Side-chain changes in a minibinder against a GntR family transcriptional regulator

Target sequence: MSEMNVQPVARRPHLAEHIARSLSDEIASGRLRPGDRLPTEQFLSQNFGVSRNVVREGIATLRAQGLIQSRQGVGVFVSAAPQSEEPSTQRKPTSLLDGDNTIRNMFEVRAVLESQAAALAATHMTAHKLKMIQAAVLRMQYEGEPTLDTVNADLDFHRAVAAASGNDYLETMIRTVLEPMRALITMNFARRGPVFSNIPHAARGEHEELVQALTDRNAAAARQIMGQHIVIAASRFGYDIAFF

Starting binder sequence: SEEVEREFERLKRRFREVIADLYRAKKRGEPLRPYQREMGDIHDEIIRLSKANGLLNRNIGADVRRVNAILAQ

Co-folded model of the target and the binder:
Amino acid sequence: MSEMNVQPVARRPHLAEHIARSLSDEIASGRLRPGDRLPTEQFLSQNFGVSRNVVREGIATLRAQGLIQSRQGVGVFVSAAPQSEEPSTQRKPTSLLDGDNTIRNMFEVRAVLESQAAALAATHMTAHKLKMIQAAVLRMQYEGEPTLDTVNADLDFHRAVAAASGNDYLETMIRTVLEPMRALITMNFARRGPVFSNIPHAARGEHEELVQALTDRNAAAARQIMGQHIVIAASRFGYDIAFF
Amino acid sequence: SEEVEREFERLKRRFREVIADLYRAKKRGEPLRPYQREMGDIHDEIIRLSKANGLLNRNIGADVRRVNAILAQ
């Protein structure tokens, strides 16, 4: 690999998130186990073809999510288990493992923001945006038992819809909620696998209905379908929420 | 609607019965997949019935969280 093997980089706000997701996947798959040392920043920079600063941002994300921890002078390691900070230590604003209300509140915020993003996406739909969303649906692989790829594809679908909204602040707010959700799902999958051993049959219909509403540029339908989809997703996680 | 409410209650009761079976199978070290499959099928039926009747939050969340707790043990 030469020094010119990195792609010409339009630095995008998502590169560090891609690094964090890739490392999360290694943790969730078990290829990186609790207590394992992460590869060095230099190794990661070389393998991902990005600057070391981008790698550091990705690692900072994982640390903030509690998936890894640093040991001074020793290295960076996969966390043994999620845990609270010391009693007198200030808590982070969002904690994925603090209980029912935090997770429920995340789904409720998602329903509000993502339903509006779907409506805007329908209103501003282009052939390119539609292809991006359809590609995410194709990656879902609705057959067989749920895997981490199934979960990641679902979250990528939601990110694609947010990106299609044409409102960068809305997309940023949605991404802020989806990142902790990805970390939570990754940790739960690593600990116990899926709750159900089949992919919910209805999920395919939900995604197809949304794609059709977007194709038809039907903002009201897109809003309603996305909101209902998030209510159903919350139910699969054990949370009963409402969408108005 | 009375019929729909009866069917919801039947499905929720059946789901809870499978949870009890899952717990016992876990304690005995028996395979859990058949119970996870049955719970998934029941959840799909609940969702289908809920969508058809405009009633998508039907108070099964606590039961799903109980399944999560059993699996995490």
């Amino acid at each position: 690999m030469s020094e010119m093997n990195v792609q010409p980089v339009a630095r995008r706000p998502h590169l560090a998130e891609h690094i964090a997701r890739s490392l999360s996947d290694e943790i969730a798959s078990g290829r990186l186990r609790p207590g394992d040392r992460l590869p060095t920043e230099q190794f990661l920079s070389q393998n991902f073809g990005v600057s070391r600063n981008v790698v550091r941002e990705g690692i900072a994300t994982l640390r903030a999510q509690g998936l890894i921890q640093s040991r001074q002078g020793v290295g960076v390691f996969v966390s043994a288990a999620p845990q609270s900070e010391e009693p007198s230590t200030q808590r982070k604003p969002t904690s994925l493992l603090d209980g029912d209300n935090t997770i429920r509140n995340m789904f409720e915020v998602r329903a509000v923001l993502e339903s509006q993003a779907a409506a805007l996406a329908a209103t501003h739909m282009t052939a390119h945006k539609l292809k991006m969303i359809q590609a995410a649906v194709l990656r879902m692989q609705y057959e067989g038992e749920p895997t981490l790829d199934t979960v990641n594809a679902d979250l990528d679908f939601h990110r694609a819809v947010a990106a299609a909204s044409g409102n960068d602040y809305l997309e940023t707010m949605i991404r802020t909620v989806l990142e902790p959700m990805r970390a939570l799902i990754t940790m739960n999958f690593a600990r116990r696998g899926p709750v159900f051993s089949n992919i919910p049959h209805a999920a395919r219909g939900e995604h197809e209905e949304l794609v059709q509403a977007l194709t038809d540029r039907n903002a009201a339908a897109a809003r309603q379908i996305m909101g209902q989809h998030i209510v159903i997703a919350a139910s699969r996680f054990g949370y009963d929420i409402a969408f108005f | 609607s009375e019929e729909v409410e009866r069917e919801f209650e039947r499905l929720k009761r059946r789901f809870r019965e499978v949870i009890a079976d899952l717990y016992r199978a876990k304690k005995r070290g028996e395979p859990l997949r058949p119970y996870q499959r049955e719970m998934g099928d029941i959840h799909d039926e609940i969702i289908r019935l809920s969508k058809a009747n405009g009633l998508l939050n039907r108070n099964i969340g606590a039961d799903v969280r109980r399944v999560n707790a059993i699996l995490a043990q």

The 73-residue binder met the regulator mainly through its second and third helices and the loop between them. Binder residues F15, Q36, M39 and H43 gathered around F196 in a target loop, while I47, K51 and L56 lay against I232 on a target helix. Salt bridges joined binder R33, K51 and R65 to target E145, E209 and D100, respectively. Throughout, residues numbered up to 73 are the binder's, and higher numbers are the target's. All structures and binding effects described here, however plausible, were computed rather than measured.

Each trial mutated the incumbent, the best design up to that point, and was compared with it. Mutations were carried forward only when they improved on it.

1. G40F+D41E weakened the modelled interaction. In helix 2, the new phenylalanine reached target I199, but the longer acid at position 41 lost the hydrogen bond to target N198. Binder Q36 also let go of the target backbone at P194 and V195. The added packing apparently did not repay these losses, though neither mutation was tested alone.

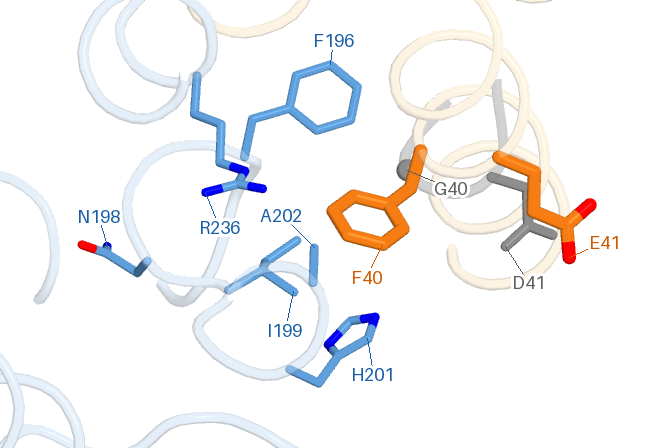
G40F+D41E near target F196, N198 and I199, with old side chains in gray, new ones in orange and target residues in blue. Dashes in these pictures mark polar contacts in a single prediction; the text goes by what most predictions agree on, which may be fewer bonds.

2. N59L was predicted to stabilize the complex. The loop asparagine had only grazed target D240, whereas leucine settled against S235. Better nonpolar packing probably outweighed the loss of the hydrogen bond from the I60 backbone to D240. This variant became the incumbent.

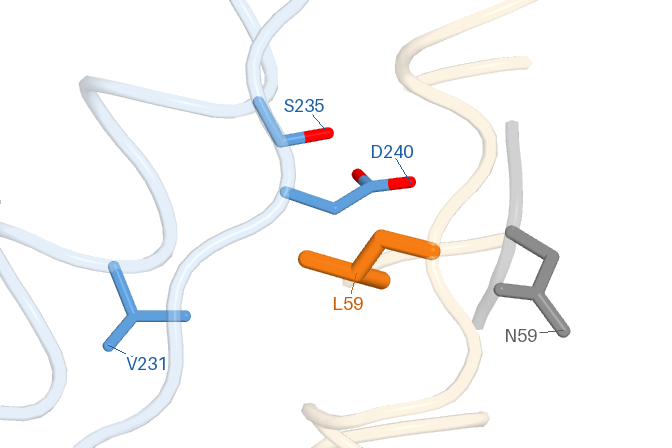
N59L with target V231, S235 and D240.

3. D44N left predicted affinity essentially unchanged and was not kept. The helix 2 aspartate had rested on target A202, and the similarly sized amide rested on P200 and H201. A negative charge seemed unnecessary here.

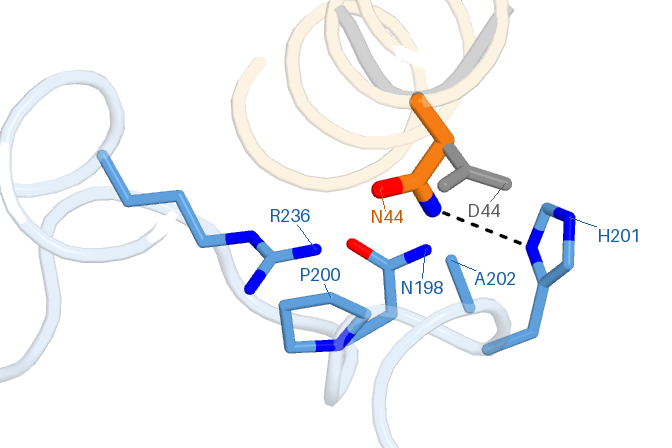
D44N beside target P200, H201 and A202.

4. V67M scored level with the incumbent, so valine stayed. This helix 3 position exchanged contact with target V195 for F196, while binder M39 lost its own contact with F196 and Q36 its hydrogen bond to V195. Methionine may simply have redistributed the packing around the ring.

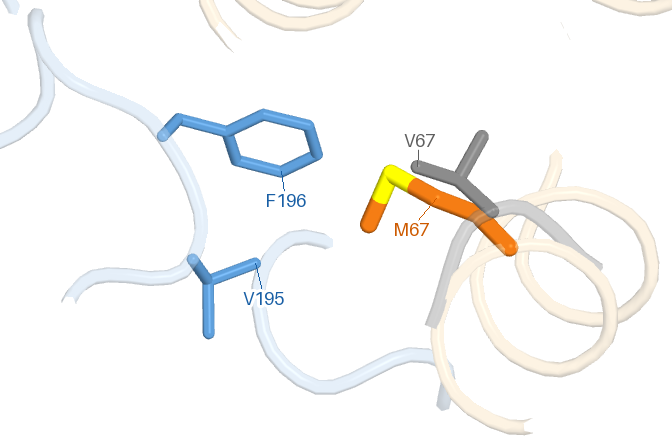
V67M with target V195 and F196.

5. With Q36E, predicted affinity fell sharply. The helix 2 glutamine had hydrogen-bonded to the target backbone at P194 and V195; glutamate only brushed that loop, and binder H43 came away from F196. An amide can donate hydrogen bonds to backbone carbonyls and a carboxylate cannot, which likely explained the fall despite a new salt bridge from D44 to target R236.

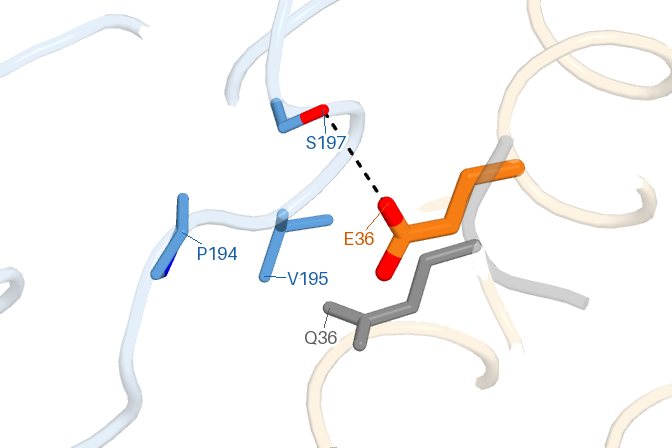
Q36E near target P194, V195 and S197.

6. L59I scored below the incumbent. Both isomers lay against target S235, so the contacts did not explain the difference. Branching closer to the backbone may have suited this loop less well.

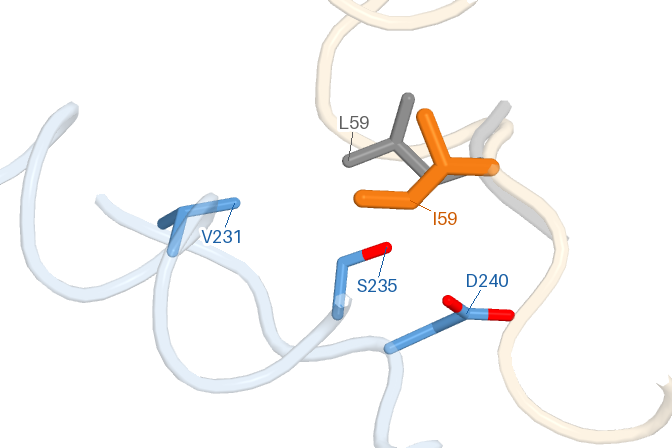
L59I with target V231, S235 and D240.

7. F8Y+I60P made the modelled interaction much weaker. Position 8 in helix 1 had no lasting target contact with either ring, and proline gave up the loop isoleucine's slight contact with S235 and D240. Binder H43 and L56 lost packing against S235 and Q228, respectively, and Q36 lost its bond to V195. Proline restricts the backbone and may have distorted the loop, but an effect of F8Y on the fold could not be excluded.

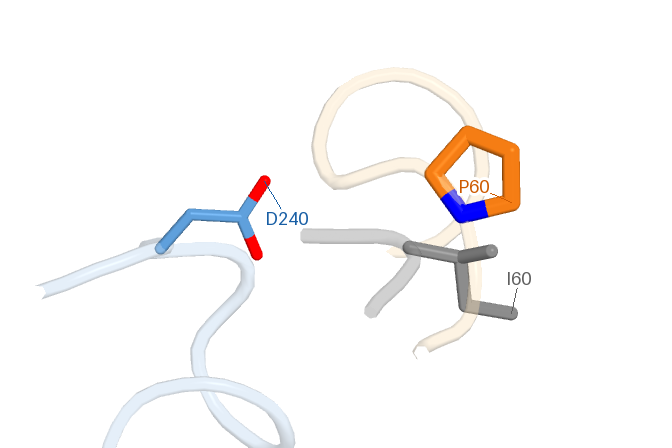
I60P beside target D240.

8. K51E was predicted to destabilize the complex severely. The helix 2 lysine had formed a salt bridge with target E209, and with glutamate the binder could not be placed reliably. The likely cause was that an attraction had become a repulsion between acids.

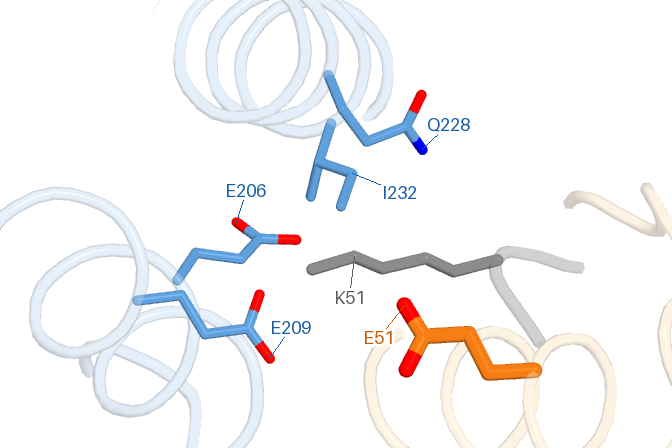
K51E with target E206, E209, Q228 and I232.

9. R37E+D41L+I47E+V64I scored far below the incumbent, and no dependable binding geometry emerged. R37 and D41 had made only marginal contacts, but I47 had covered target I232 and R236, and V64 had fitted against F196 and G238. Placing a charge against nonpolar I232 was one plausible cost, inseparable here from the other changes.

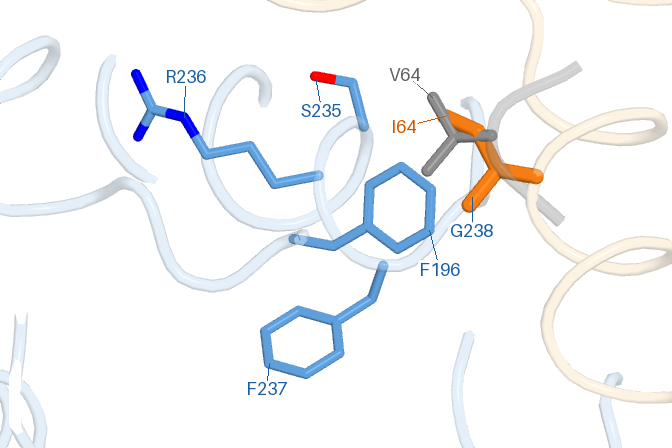
V64I near target F196, R236 and G238.

10. Predicted affinity fell steeply with R33T+H43L, leaving the binder's placement uncertain. In helix 2, R33 had paired with target E145, while H43 had hydrogen-bonded to S235 and nestled against F196 and R236. Threonine lacks the charge and leucine the polar ring, so either mutation could have contributed.

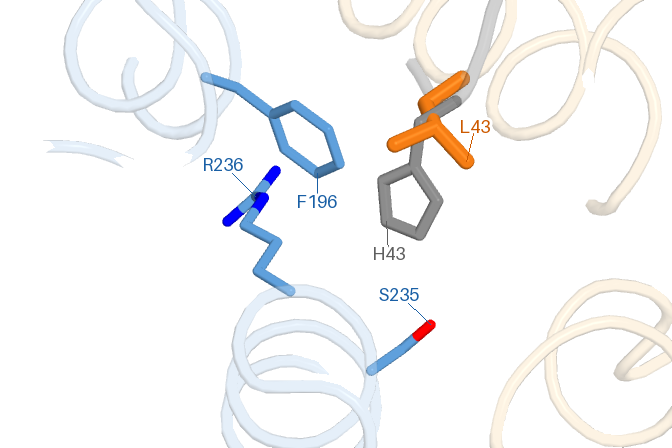
H43L, laid onto the earlier design's pose, with target F196, S235 and R236.

11. L71F weakened the modelled interaction. Near the end of helix 3, leucine had lightly touched target R192 and V195, and the larger ring merely skimmed R192. Binder Q36 switched its backbone partner from P194 and V195 to R192. The extra bulk found no new packing, although the cause of the decline remained unclear.

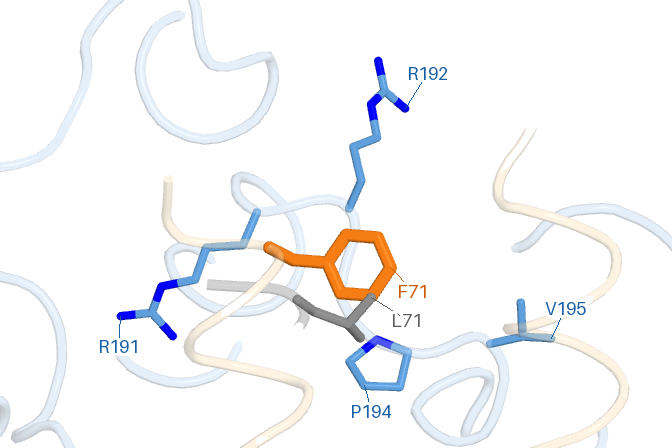
L71F near target R192, P194 and V195.

12. With A62F+A72D, predicted affinity rose, and both helix 3 mutations entered the incumbent. Position 62 remained barely in reach of target G238. Aspartate 72 kept alanine's packing against R192 and added salt bridges to R191 and R192; binder R65 also gained a salt bridge to D100, and N68 a hydrogen bond to R192. Matching an acid to neighboring arginines was the most evident explanation, though A72D was not isolated.

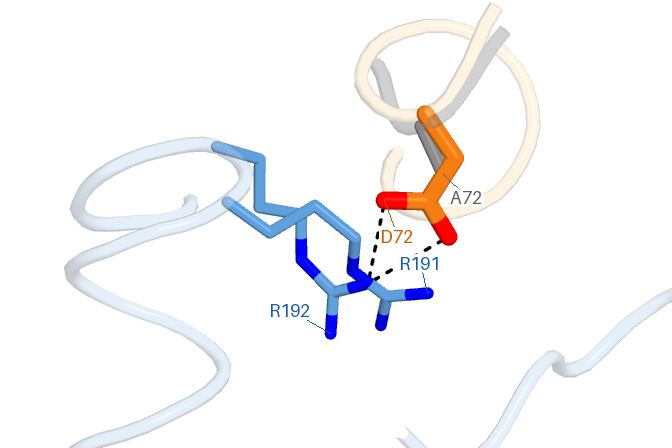
A72D with target R191 and R192.

13. H43D+I47E+L59F+D72T was predicted to destabilize the complex greatly, and gave no trustworthy arrangement of the partners. It put acids where H43 and I47 had packed against target F196 and I232, enlarged the residue facing S235, and removed the charge that paired with R191 and R192. The share of each could not be determined.

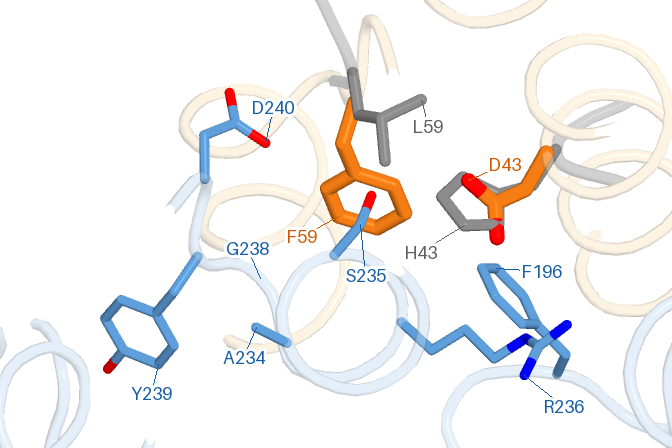
H43D+L59F, laid onto the earlier design's pose, near target F196, S235 and D240.

14. R37Q+M39F scored well below the incumbent, a large drop. R37 had touched target N198 and bonded to S197 through its backbone, whereas glutamine scarcely met S197. Phenylalanine retained methionine's contact with F196. D44 traded its hydrogen bond to A202 for one to N198, and the bonds from R33 to S197 and Q36 to V195 disappeared, suggesting that helix 2 sat less well along the target loop.

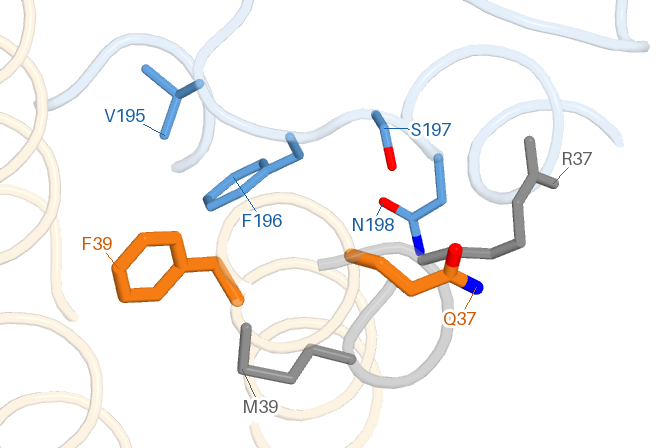
R37Q+M39F with target V195, F196, S197 and N198.

15. Q36L+K51V+L59E+R65W made the modelled interaction far weaker, with no clear docking position. The mutations removed the amide that bonded to the target loop, the leucine against S235, and the positive charges facing E209 and D100. The outcome agreed with trials 5 and 8 without singling out any position.

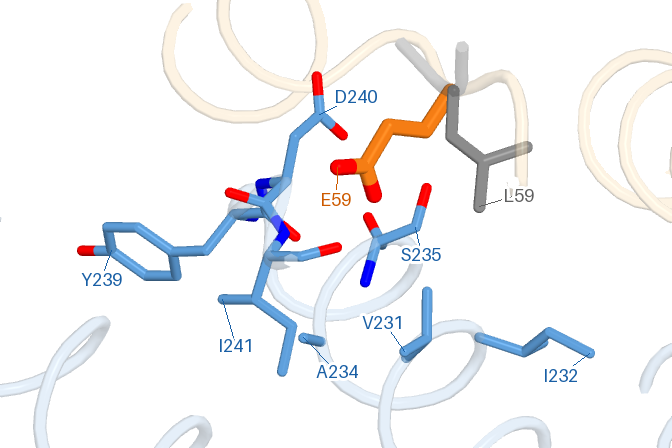
L59E, laid onto the earlier design's pose, near target V231, S235 and D240.

16. L59V+R65A brought a large fall in predicted affinity. Valine touched target D240 in place of S235. In helix 3, R65 had paired with D100, hydrogen-bonded to the G238 backbone and lain along G238 and Y239; alanine kept none of this. Binder V64 also lost contact with F196. Both shortened side chains may have contributed.

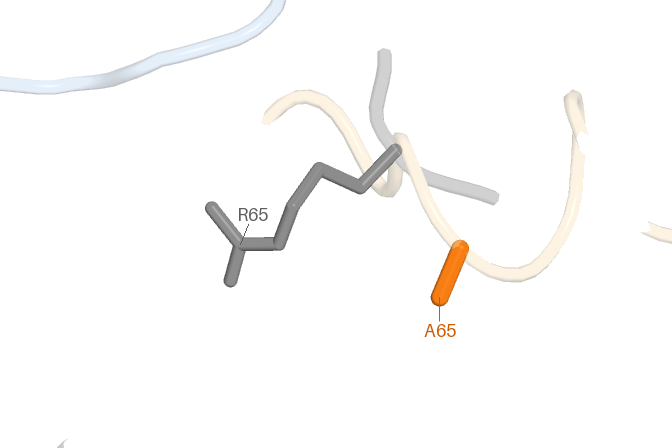
R65A, with the old binder laid onto the new pose and no target residue close enough to draw.

17. I19A+D44N+S50A+F62P scored above the incumbent and replaced it. Positions 19 and 50 had no persistent target contact before or after, and position 62 stayed peripheral. N44 gave up aspartate's hydrogen bonds to the H201 and A202 backbone. Elsewhere, V67 gained packing against F196, and Q36 bonded to the backbone of R192 instead of P194 and V195. These contacts did not readily explain the gain. Proline is often tolerated near the start of a helix, and the mutations together may have adjusted how the helices sat.

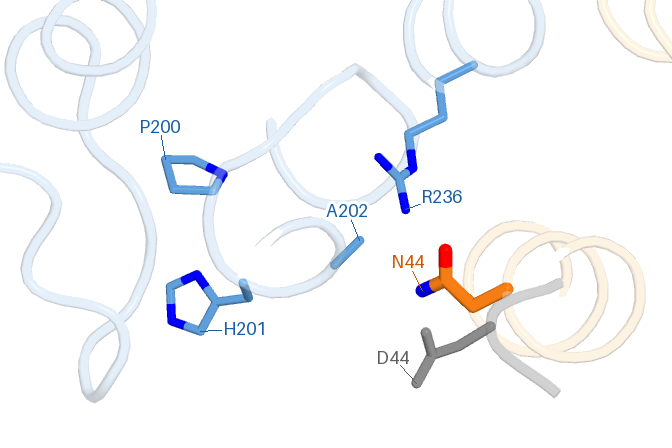
D44N with target P200, H201, A202 and R236.

18. F15W+N44D+L56F+R65V was predicted to destabilize the complex strongly. Tryptophan lost the helix 1 contact with target F196, as did V67 its contact from helix 3. Valine 65 still touched G238 but no longer reached D100 or Y239. A salt bridge from D44 to R236 and added packing of F56 against V231 evidently did not compensate.

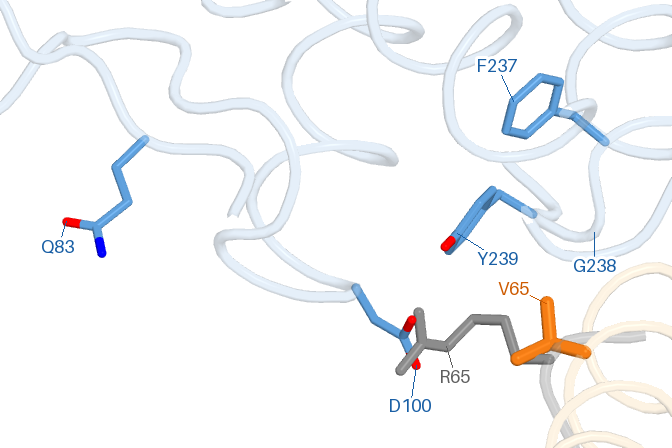
R65V near target D100, G238 and Y239.

The best design came from trial 17 and scored far above the start, from which it differed by I19A+D44N+S50A+N59L+A62P+A72D.

Final binder sequence: SEEVEREFERLKRRFREVAADLYRAKKRGEPLRPYQREMGDIHNEIIRLAKANGLLNRLIGPDVRRVNAILDQ

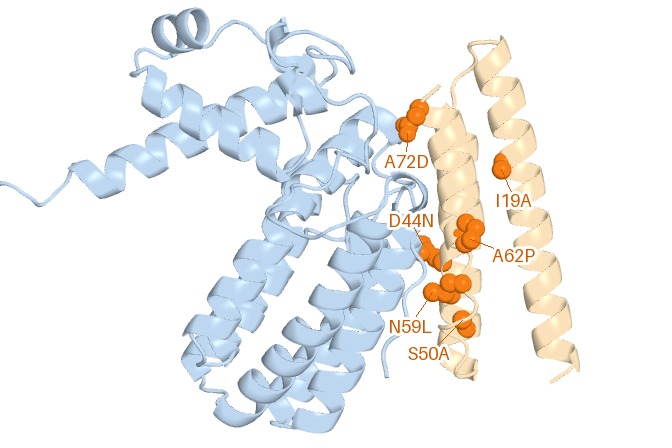
The whole final complex, with the target in pale blue, the binder in pale orange and side chains that differ from the start as orange spheres.

Against this target, the predictions favored a largely nonpolar contact surface: binder F15, M39, V64 and V67 around target F196, I47 and L56 against I232, and leucine, in preference to asparagine or isoleucine, at position 59 against S235. They also favored well-matched polar groups. Single mutations gave the clearest support to an amide at 36 for the target loop's backbone and a positive charge at 51 for E209. Combined mutations pointed, less directly, to histidine at 43 for S235, arginine at 65 for D100 and an acid at 72 for R192. Position 44 accepted either aspartate or asparagine.

The predictions disfavored acids at 36 and 51 and, in combinations, at 43 and 47, as well as replacement of R65 or proline at 60. Larger aromatic side chains at 15, 39, 40, 56, 59 and 71 appeared only in variants with lower predicted affinity, suggesting that this surface rewarded close fit and complementary charge more than added bulk.